The target was a DUF5666 domain-containing protein from Oceanirhabdus.

Target sequence: MKMRHKVLFSTGLLFAGAALSGYFERNREDKVLVRGRVDKIFLDENRISEISVIGIKYDDTVKDKALIRLDNSTRIIRKFTNEIITSKCLKEDDLIEVIVEHDETDSNIIKPKKIILMT

Starting minibinder sequence: SNLSPEEITARAREILADFLRENGMIPVLRSVVSRINSAPPDDPAAQELRRELKEYAQLVAASEGVEVDADVLLALLEEIVAQ

The two are predicted to dock like this:
Amino acid sequence: MKMRHKVLFSTGLLFAGAALSGYFERNREDKVLVRGRVDKIFLDENRISEISVIGIKYDDTVKDKALIRLDNSTRIIRKFTNEIITSKCLKEDDLIEVIVEHDETDSNIIKPKKIILMT
Amino acid sequence: SNLSPEEITARAREILADFLRENGMIPVLRSVVSRINSAPPDDPAAQELRRELKEYAQLVAASEGVEVDADVLLALLEEIVAQ
């Protein structure tokens, strides 16, 4: 079982390198898709399924408006208190920030990583 | 464009105060300011929270079309939540 010697030595080295590399890379590329106000709320089977967001273009945002897909897994967090809330708490004119992973910026309907409610 | 610095600052104060009151933000932000002020000067969490508060003030002012220096906006916000 010669592979066991090499696996132990290689596993130790790979563990240290992989943990550091993966940790830093995973956290580097989240983007603010849109920052603005909830314009319209769309229901599907009496649940909020989508919202339209309208704002202005900032230097750090991708778009000035977007259609956002919501589901049961969508994280919505109040700024400053960090309270996790449900989509039922969203209403028209709420000021929000929509966070996406780097590769989600070009879709017509966006599923967010999280939504920050500014109120 | 033809407003004085004092008039621009007064307009920014009014916008921040109205937004914070209308949205019930005064107690929340007073608590945030209190947490910043009771932390050691070099506390990394307090420094980050102060930076976030500055960015928040900029967001509110920008959403109403007002451009004012971020440090001025933060000072105004702190005054508003203190009373």
């Amino acid at each position: 079982m010669k592979m066991r010697h090499k696996v132990l030595f290689s596993t130790g080295l790979l563990f240290a390198g992989a943990a550091l590399s993966g940790y830093f890379e995973r956290n580097r590329e989240d983007k603010v898709l849109v920052r603005g106000r909830v314009d319209k709320i769309f229901l599907d089977e009496n649940r909020i399924s989508e919202i339209s967001v309208i704002g202005i273009k900032y230097d750090d945002t991708v778009k000035d408006k977007a259609l956002i897909r919501l589901d049961n897994s969508t994280r919505i967090i109040r700024k400053f208190t960090n309270e996790i809330i449900t989509s039922k708490c969203l209403k028209e004119d709420d000021l929000i920030e929509v966070i996406v992973e780097h590769d989600e910026t070009d879709s017509n309907i966006i599923k967010p990583k999280k939504i920050i409610l500014m109120t | 464009s033809n407003l004085s610095p004092e008039e621009i600052t007064a307009r920014a104060r009014e916008i921040l105060a109205d937004f914070l009151r209308e949205n019930g933000m005064i107690p929340v932000l007073r608590s945030v300011v209190s947490r910043i002020n009771s932390a050691p000067p070099d506390d990394p969490a307090a420094q980050e929270l102060r930076r976030e508060l500055k960015e928040y003030a900029q967001l509110v002012a920008a959403s109403e079309g007002v451009e004012v220096d971020a440090d001025v906006l933060l000072a105004l916000l702190e005054e508003i939540v203190a009373q």

Every structure here, and every gain, loss or tie in binding, came from computation rather than measurement.

## Step 1: F19→Y

The F19→Y variant was predicted to bind about as strongly as the starting design. In the binder's first helix, phenylalanine lay against target L95 and T119, and tyrosine, the same ring with a hydroxyl added, did likewise. The pose moved, though. Binder E52 settled against target K79, while binder Y56 lost its hydrogen bond to the target's M118 backbone and binder E64 lost its salt bridge to target R37. With no net benefit, the starting design remained the parent sequence.

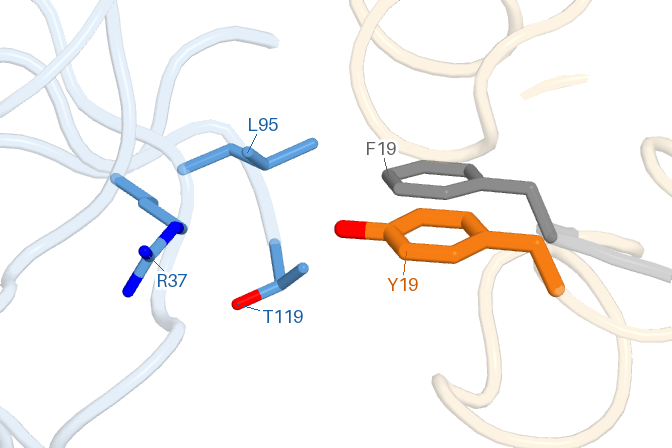
F19→Y near target R37, L95 and T119, with the old side chain in gray, the new one in orange and target residues in blue. Dashes in these pictures mark polar contacts in a single prediction; some don't hold up in repeat predictions, and the text doesn't count them.

## Step 2: E52→D

Here was the takeaway for E52→D: predicted binding deteriorated. This glutamate, in the binder's third helix, formed a salt bridge with target K79. Aspartate kept the bridge and also rested against the lysine, so the contacts alone didn't explain the loss. Perhaps the shorter side chain could hold that pairing only in the altered pose that came with it. Glutamate stayed.

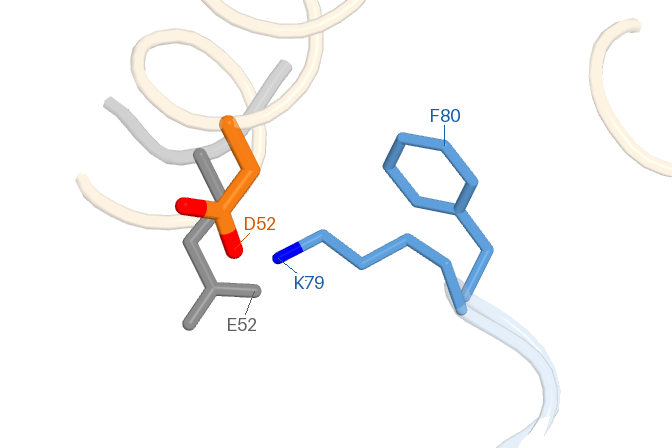
E52→D beside target K79 and F80.

## Step 3: Y56→W

For the mutant Y56→W, modelled binding was enhanced. One turn further along helix 3, tyrosine had touched target F80 and M118 and hydrogen-bonded to the M118 backbone. Tryptophan did all of that in an adjusted pose. Its larger ring system plausibly covered those hydrophobic side chains more fully while still offering a hydrogen-bond donor. This variant became the parent sequence.

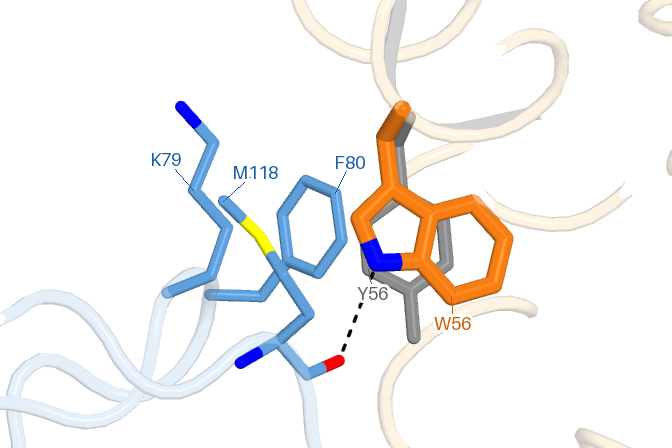
Y56→W with target K79, F80 and M118, the old binder superimposed on the new pose.

## Step 4: E64→Q

The replacement E64→Q came out as affinity-reducing in the prediction. Glutamine has nearly the shape of glutamate but no charge, and the salt bridge from helix 3 to target R37 gave way to no lasting contact at all. As the binder moved, its L49 reached target F80, but its L59 left target L95. The charge seemed to help hold this end of the helix, and E64 was retained.

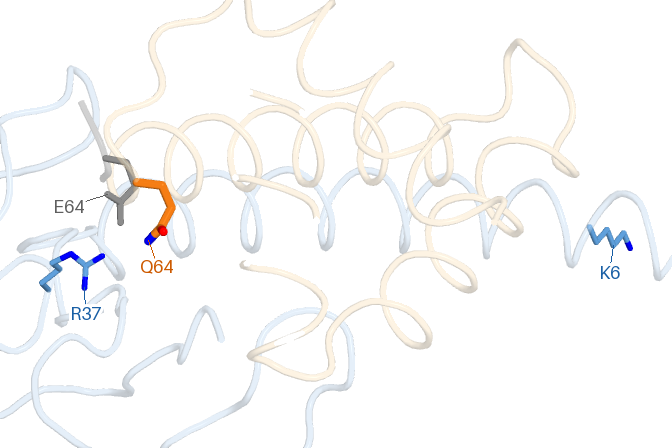
E64→Q near target K6 and R37.

## Step 5: E64→P

With E64→P introduced, the computed affinity fell sharply, and the binder could no longer be placed reliably on the target. Like glutamine, proline had no charge to offer target R37. It also lacks a backbone NH and fits poorly in a helix, which may explain the larger penalty. The parent sequence was unchanged.

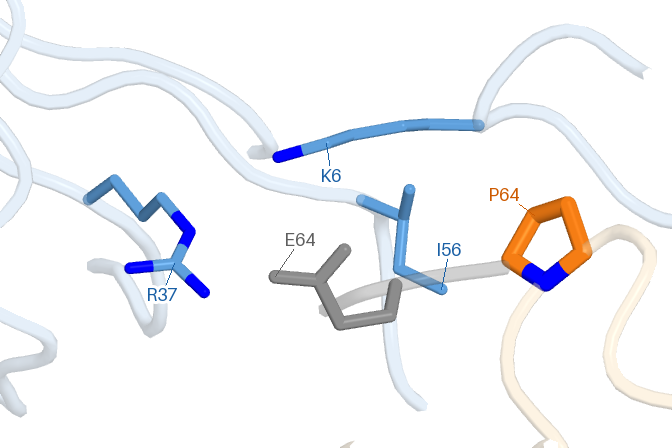
E64→P superimposed on the parent's pose, with target K6, R37 and I56.

## Step 6: R51→L

The R51→L variant was expected to bind about as well as the parent sequence. Although this position belonged to helix 3, neither arginine nor leucine made a persistent contact with the target. The pose changed, but trading a charge for a hydrophobic group here appeared to matter little, and the replacement wasn't kept.

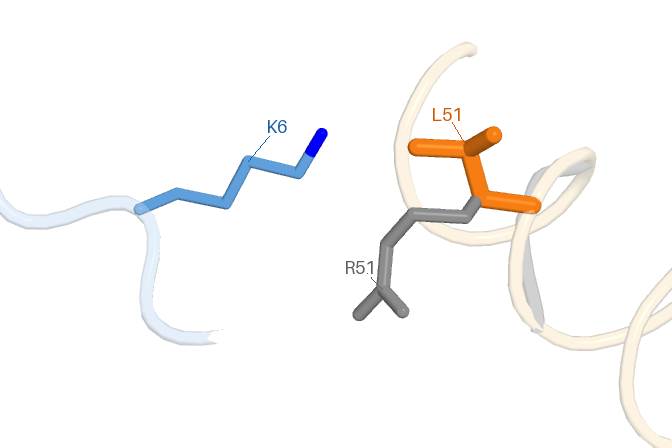
R51→L with target K6, the old binder superimposed on the new pose.

## Step 7: L29→W

For L29→W, the takeaway was that predicted binding deteriorated badly. From the binder's second helix, L29 had joined V32, L53 and W56 around target F80. With tryptophan there, no convincing arrangement of the complex emerged. The likely problem was too much bulk in a space already shared by several side chains. Leucine stayed.

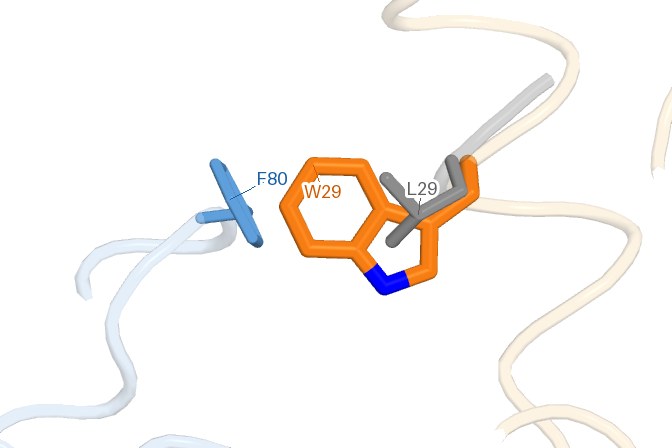
L29→W superimposed on the parent's pose beside target F80.

## Step 8: L53→M

In the mutant L53→M, modelled binding was greatly diminished. Leucine had met target F80 from helix 3, and the methionine variant had no dependable pose. Methionine is hydrophobic and similar in size, but it is unbranched and more flexible, so this position seemed to need leucine's particular shape. The replacement was dropped.

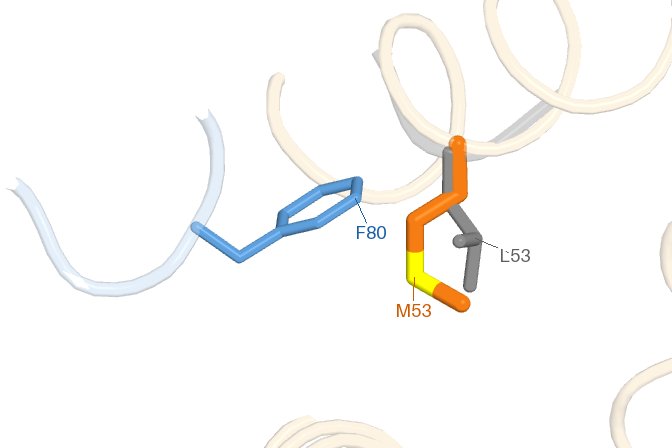
L53→M superimposed on the parent's pose beside target F80.

## Step 9: L77→V

The computed verdict on L77→V was affinity-enhancing. This residue sat in the binder's fourth helix and had no stable contact with the target before or after, so direct contacts couldn't account for the gain. The pose did move, and a smaller side chain may have let the helices settle differently. V77 joined W56 in the parent sequence.

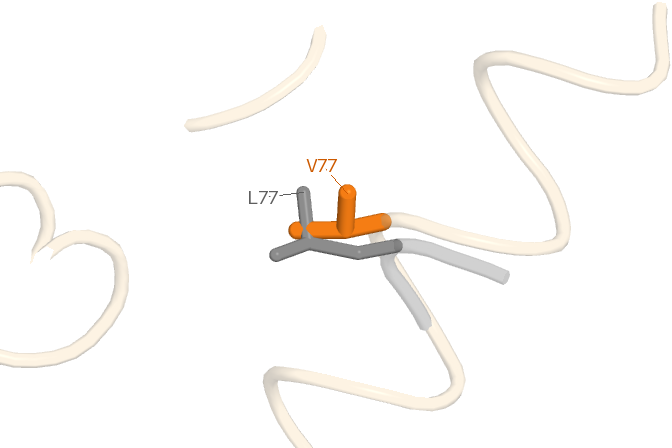
L77→V, with no target residue near enough to be drawn.

## Step 10: L59→M

When L59→M was introduced, the predicted affinity fell. From helix 3, leucine had lain across target R35, Y58, L95 and M118. Methionine lost Y58 and kept the rest. A branched side chain apparently spanned this broad patch better than a slender one, and L59 was kept.

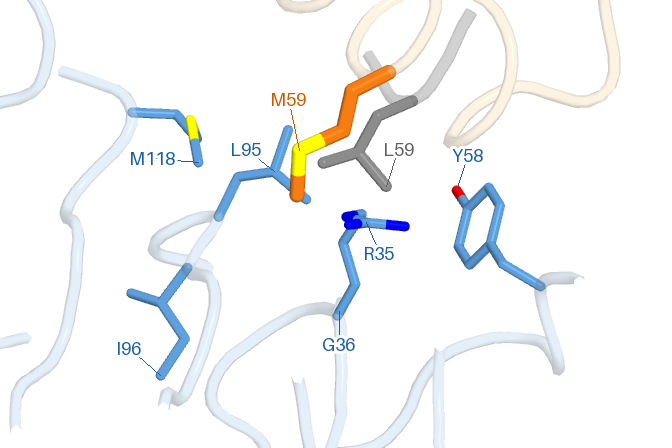
L59→M among target R35, G36, Y58, L95, I96 and M118.

## Step 11: W56→Y

The W56→Y variant, a return to the original residue with V77 now present, was predicted to bind less strongly. Tyrosine still touched target F80 and M118 and still hydrogen-bonded to the M118 backbone. Nearby, however, binder L53 came away from F80 while binder L49 moved onto it. Since the hydrogen bond survived, tryptophan's advantage here more likely lay in its size and the packing around it. W56 stayed.

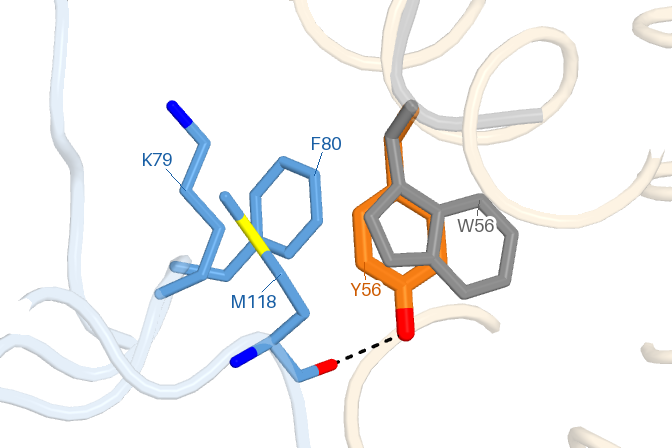
W56→Y with target K79, F80 and M118, the old binder superimposed on the new pose.

## Step 12: F19→Y

Here was the takeaway for F19→Y, now alongside W56 and V77: predicted binding improved greatly. Tyrosine again took over phenylalanine's contacts with target L95 and T119. What changed was helix 3, where binder L59 gained the target loop residues I56 and K57, and binder A62 also reached K57.

In step 1, this same replacement had been neutral. Its value evidently depended on the surrounding sequence, though no variant separated the roles of W56 and V77 in that, and the contacts didn't reveal what the hydroxyl contributed. Y19 was carried into the parent sequence.

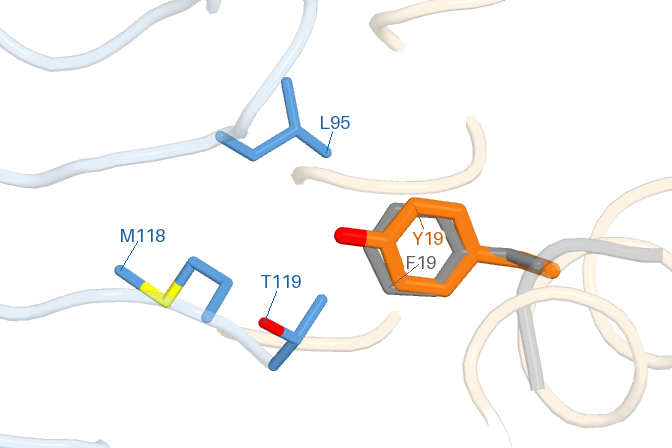
F19→Y beside target L95, M118 and T119.

## Step 13: W56→Y

For the mutant W56→Y, this time with Y19 in place, computed binding was severely diminished. Tyrosine remained against target F80 and M118 but missed the backbone hydrogen bond. The binder repositioned, its L53 leaving target F80 and its L59 leaving target I56 and K57. The newly gained loop contacts seemed to rely on tryptophan, which was retained.

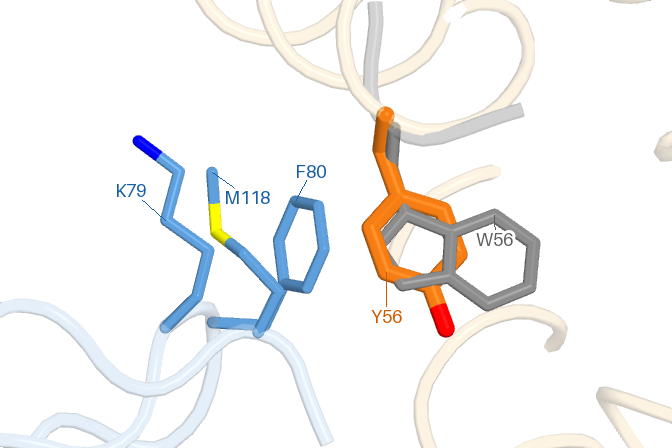
W56→Y beside target K79, F80 and M118.

## Step 14: L53→F

The replacement L53→F was predicted to be strongly affinity-reducing. Phenylalanine only grazed target F80, where leucine had made good contact, and the pose changed. Binder L49 reached F80, and binder S63 and E64 gained a hydrogen bond and a salt bridge, respectively, to target R37. But binder Y19 lost target L95, and binder L59 lost target I56 and K57. The polar gains apparently couldn't make up for the lost packing. As with methionine, being hydrophobic didn't seem sufficient, and L53 stayed.

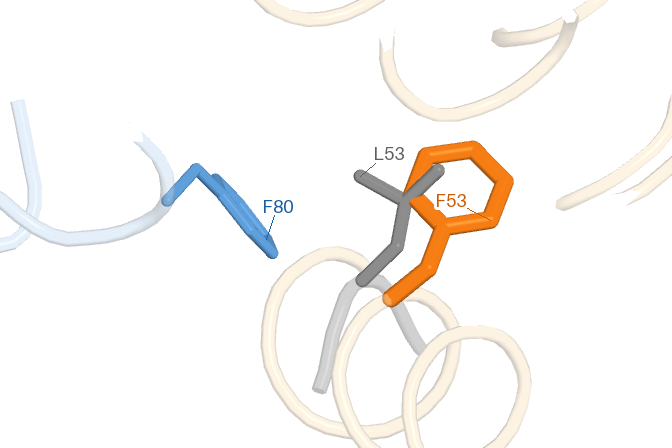
L53→F beside target F80.

## Step 15: V32→A

With V32→A introduced, the modelled affinity held roughly steady. Valine had touched target F80 from helix 2, and the shorter alanine no longer did. Binder M25 and L49 both picked up contact with F80, which may have compensated. This part of the cluster looked more forgiving than positions 29 and 53, but with nothing gained, the parent sequence kept valine.

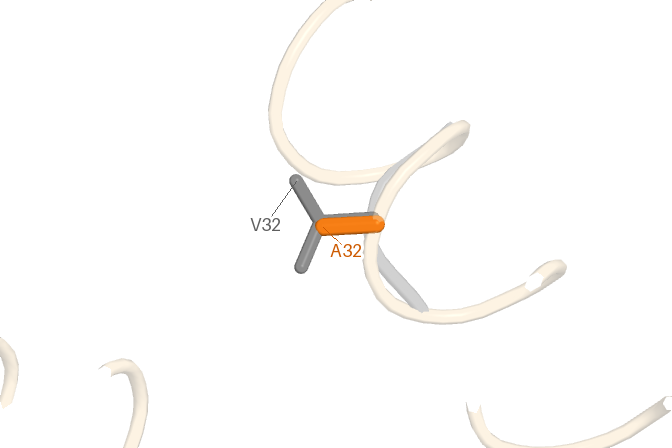
V32→A, the old binder superimposed on the new pose, with no target residue within drawing range.

## Step 16: V60→Y

The V60→Y variant was expected to bind far less strongly. Valine, in helix 3, had only brushed target L95, and tyrosine did no more. Meanwhile the pose moved, separating binder Y19 from target L95 and binder L59 from target I56 and K57. The large ring seemed to displace its neighbours without adding useful contact, so it was discarded.

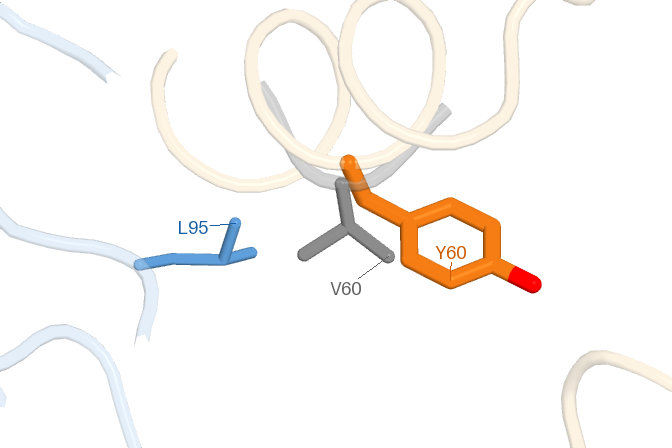
V60→Y beside target L95.

## Step 17: W56→F

The takeaway for W56→F was a steep deterioration in predicted binding. Phenylalanine still met target F80 and M118, but its ring had no donor for the M118 backbone. In the altered pose, binder M25 gained target F80, while binder V28 lost target T81 and binder L59 lost target I56 and K57. Binder E55 also ended up near target D60 and E97, where like charges would be expected to repel. An aromatic ring alone appeared inadequate, and W56 remained.

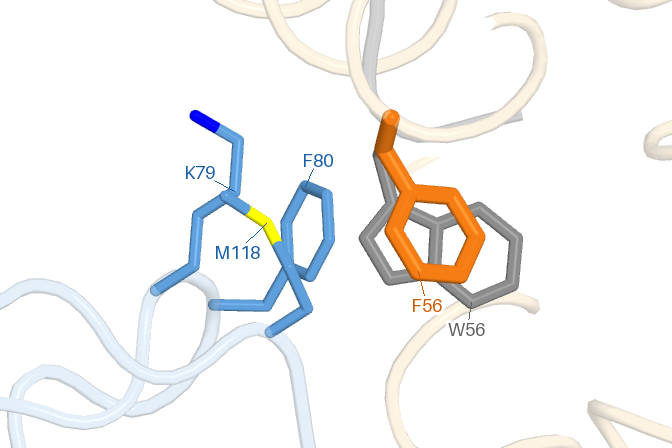
W56→F beside target K79, F80 and M118.

## Step 18: S63→E

In the mutant S63→E, computed binding was heavily diminished. Late in helix 3, serine had touched target L95 and made a backbone hydrogen bond with target R37. Glutamate kept L95 and exchanged that bond for a salt bridge to R37. The binder moved, however: its M25 gained target F80, but its L59 lost target I56 and K57, and its A62 lost K57 too. Accommodating the longer side chain probably cost more than the charge pair returned. Serine stayed.

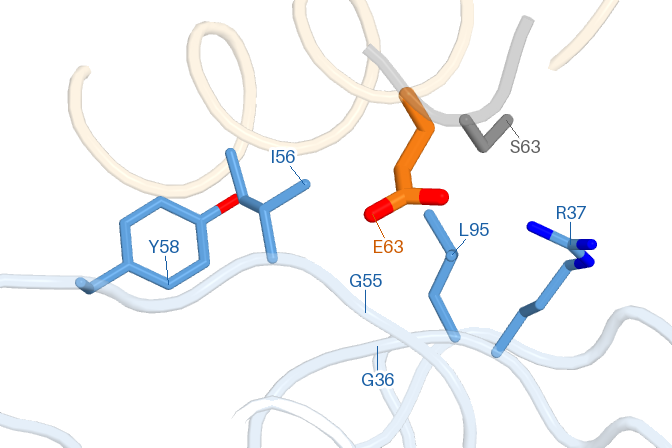
S63→E among target G36, R37, G55, I56, Y58 and L95.

## Step 19: W56→V

The prediction marked W56→V as strongly affinity-reducing, and no trustworthy pose was found. Valine had neither tryptophan's broad surface for target F80 and M118 nor its donor for the M118 backbone. Losing both plausibly removed a central anchor, and the replacement was not adopted.

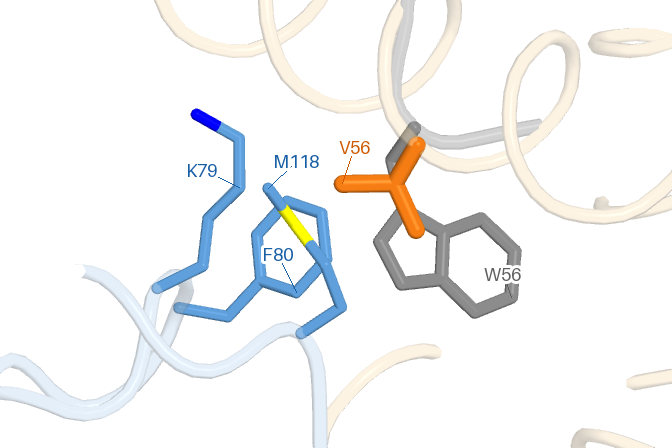
W56→V superimposed on the parent's pose, with target K79, F80 and M118.

## What this target asked of a binder

The best design overall was the one from step 12, carrying F19→Y, Y56→W and L77→V. It was predicted to bind far better than the starting design, with a confidently modelled interface.

Final sequence: SNLSPEEITARAREILADYLRENGMIPVLRSVVSRINSAPPDDPAAQELRRELKEWAQLVAASEGVEVDADVLLALVEEIVAQ

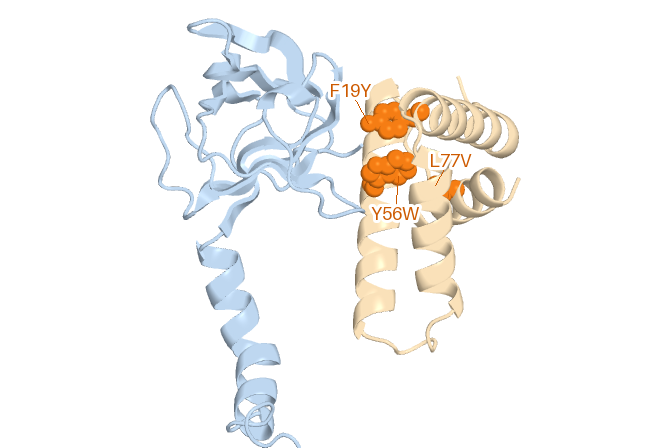
The final complex, with the target in pale blue, the binder in pale orange and the side chains that differ from the start as orange spheres.

The predictions favored a closely fitted, largely hydrophobic grip on target F80 and M118. At binder position 56, that meant tryptophan, with its broad ring and its hydrogen bond to the M118 backbone. Leucines were preferred at binder positions 29 and 53, while position 32 tolerated alanine.

They also favored a branched leucine at binder position 59, spanning target R35, I56, K57, L95 and M118, with small residues nearby at 60 and 63. Binder Y19 covered target L95 and T119, but paid off only once W56 and V77 were present, the latter helping without touching the target. Binder N23 and M25 against target T119, V28 against T81 and A62 against K57 completed the surface, though none was varied.

Glutamate was preferred at binder positions 52 and 64 when they were tested, yet neither of their original salt bridges persisted in the final model. The changes to avoid, according to the predictions, were extra bulk at binder positions 29, 53 and 60, methionine at 53 or 59, a smaller side chain at 56, proline at 64, and new charge pairs gained at the cost of packing against the target's I56–K57 loop.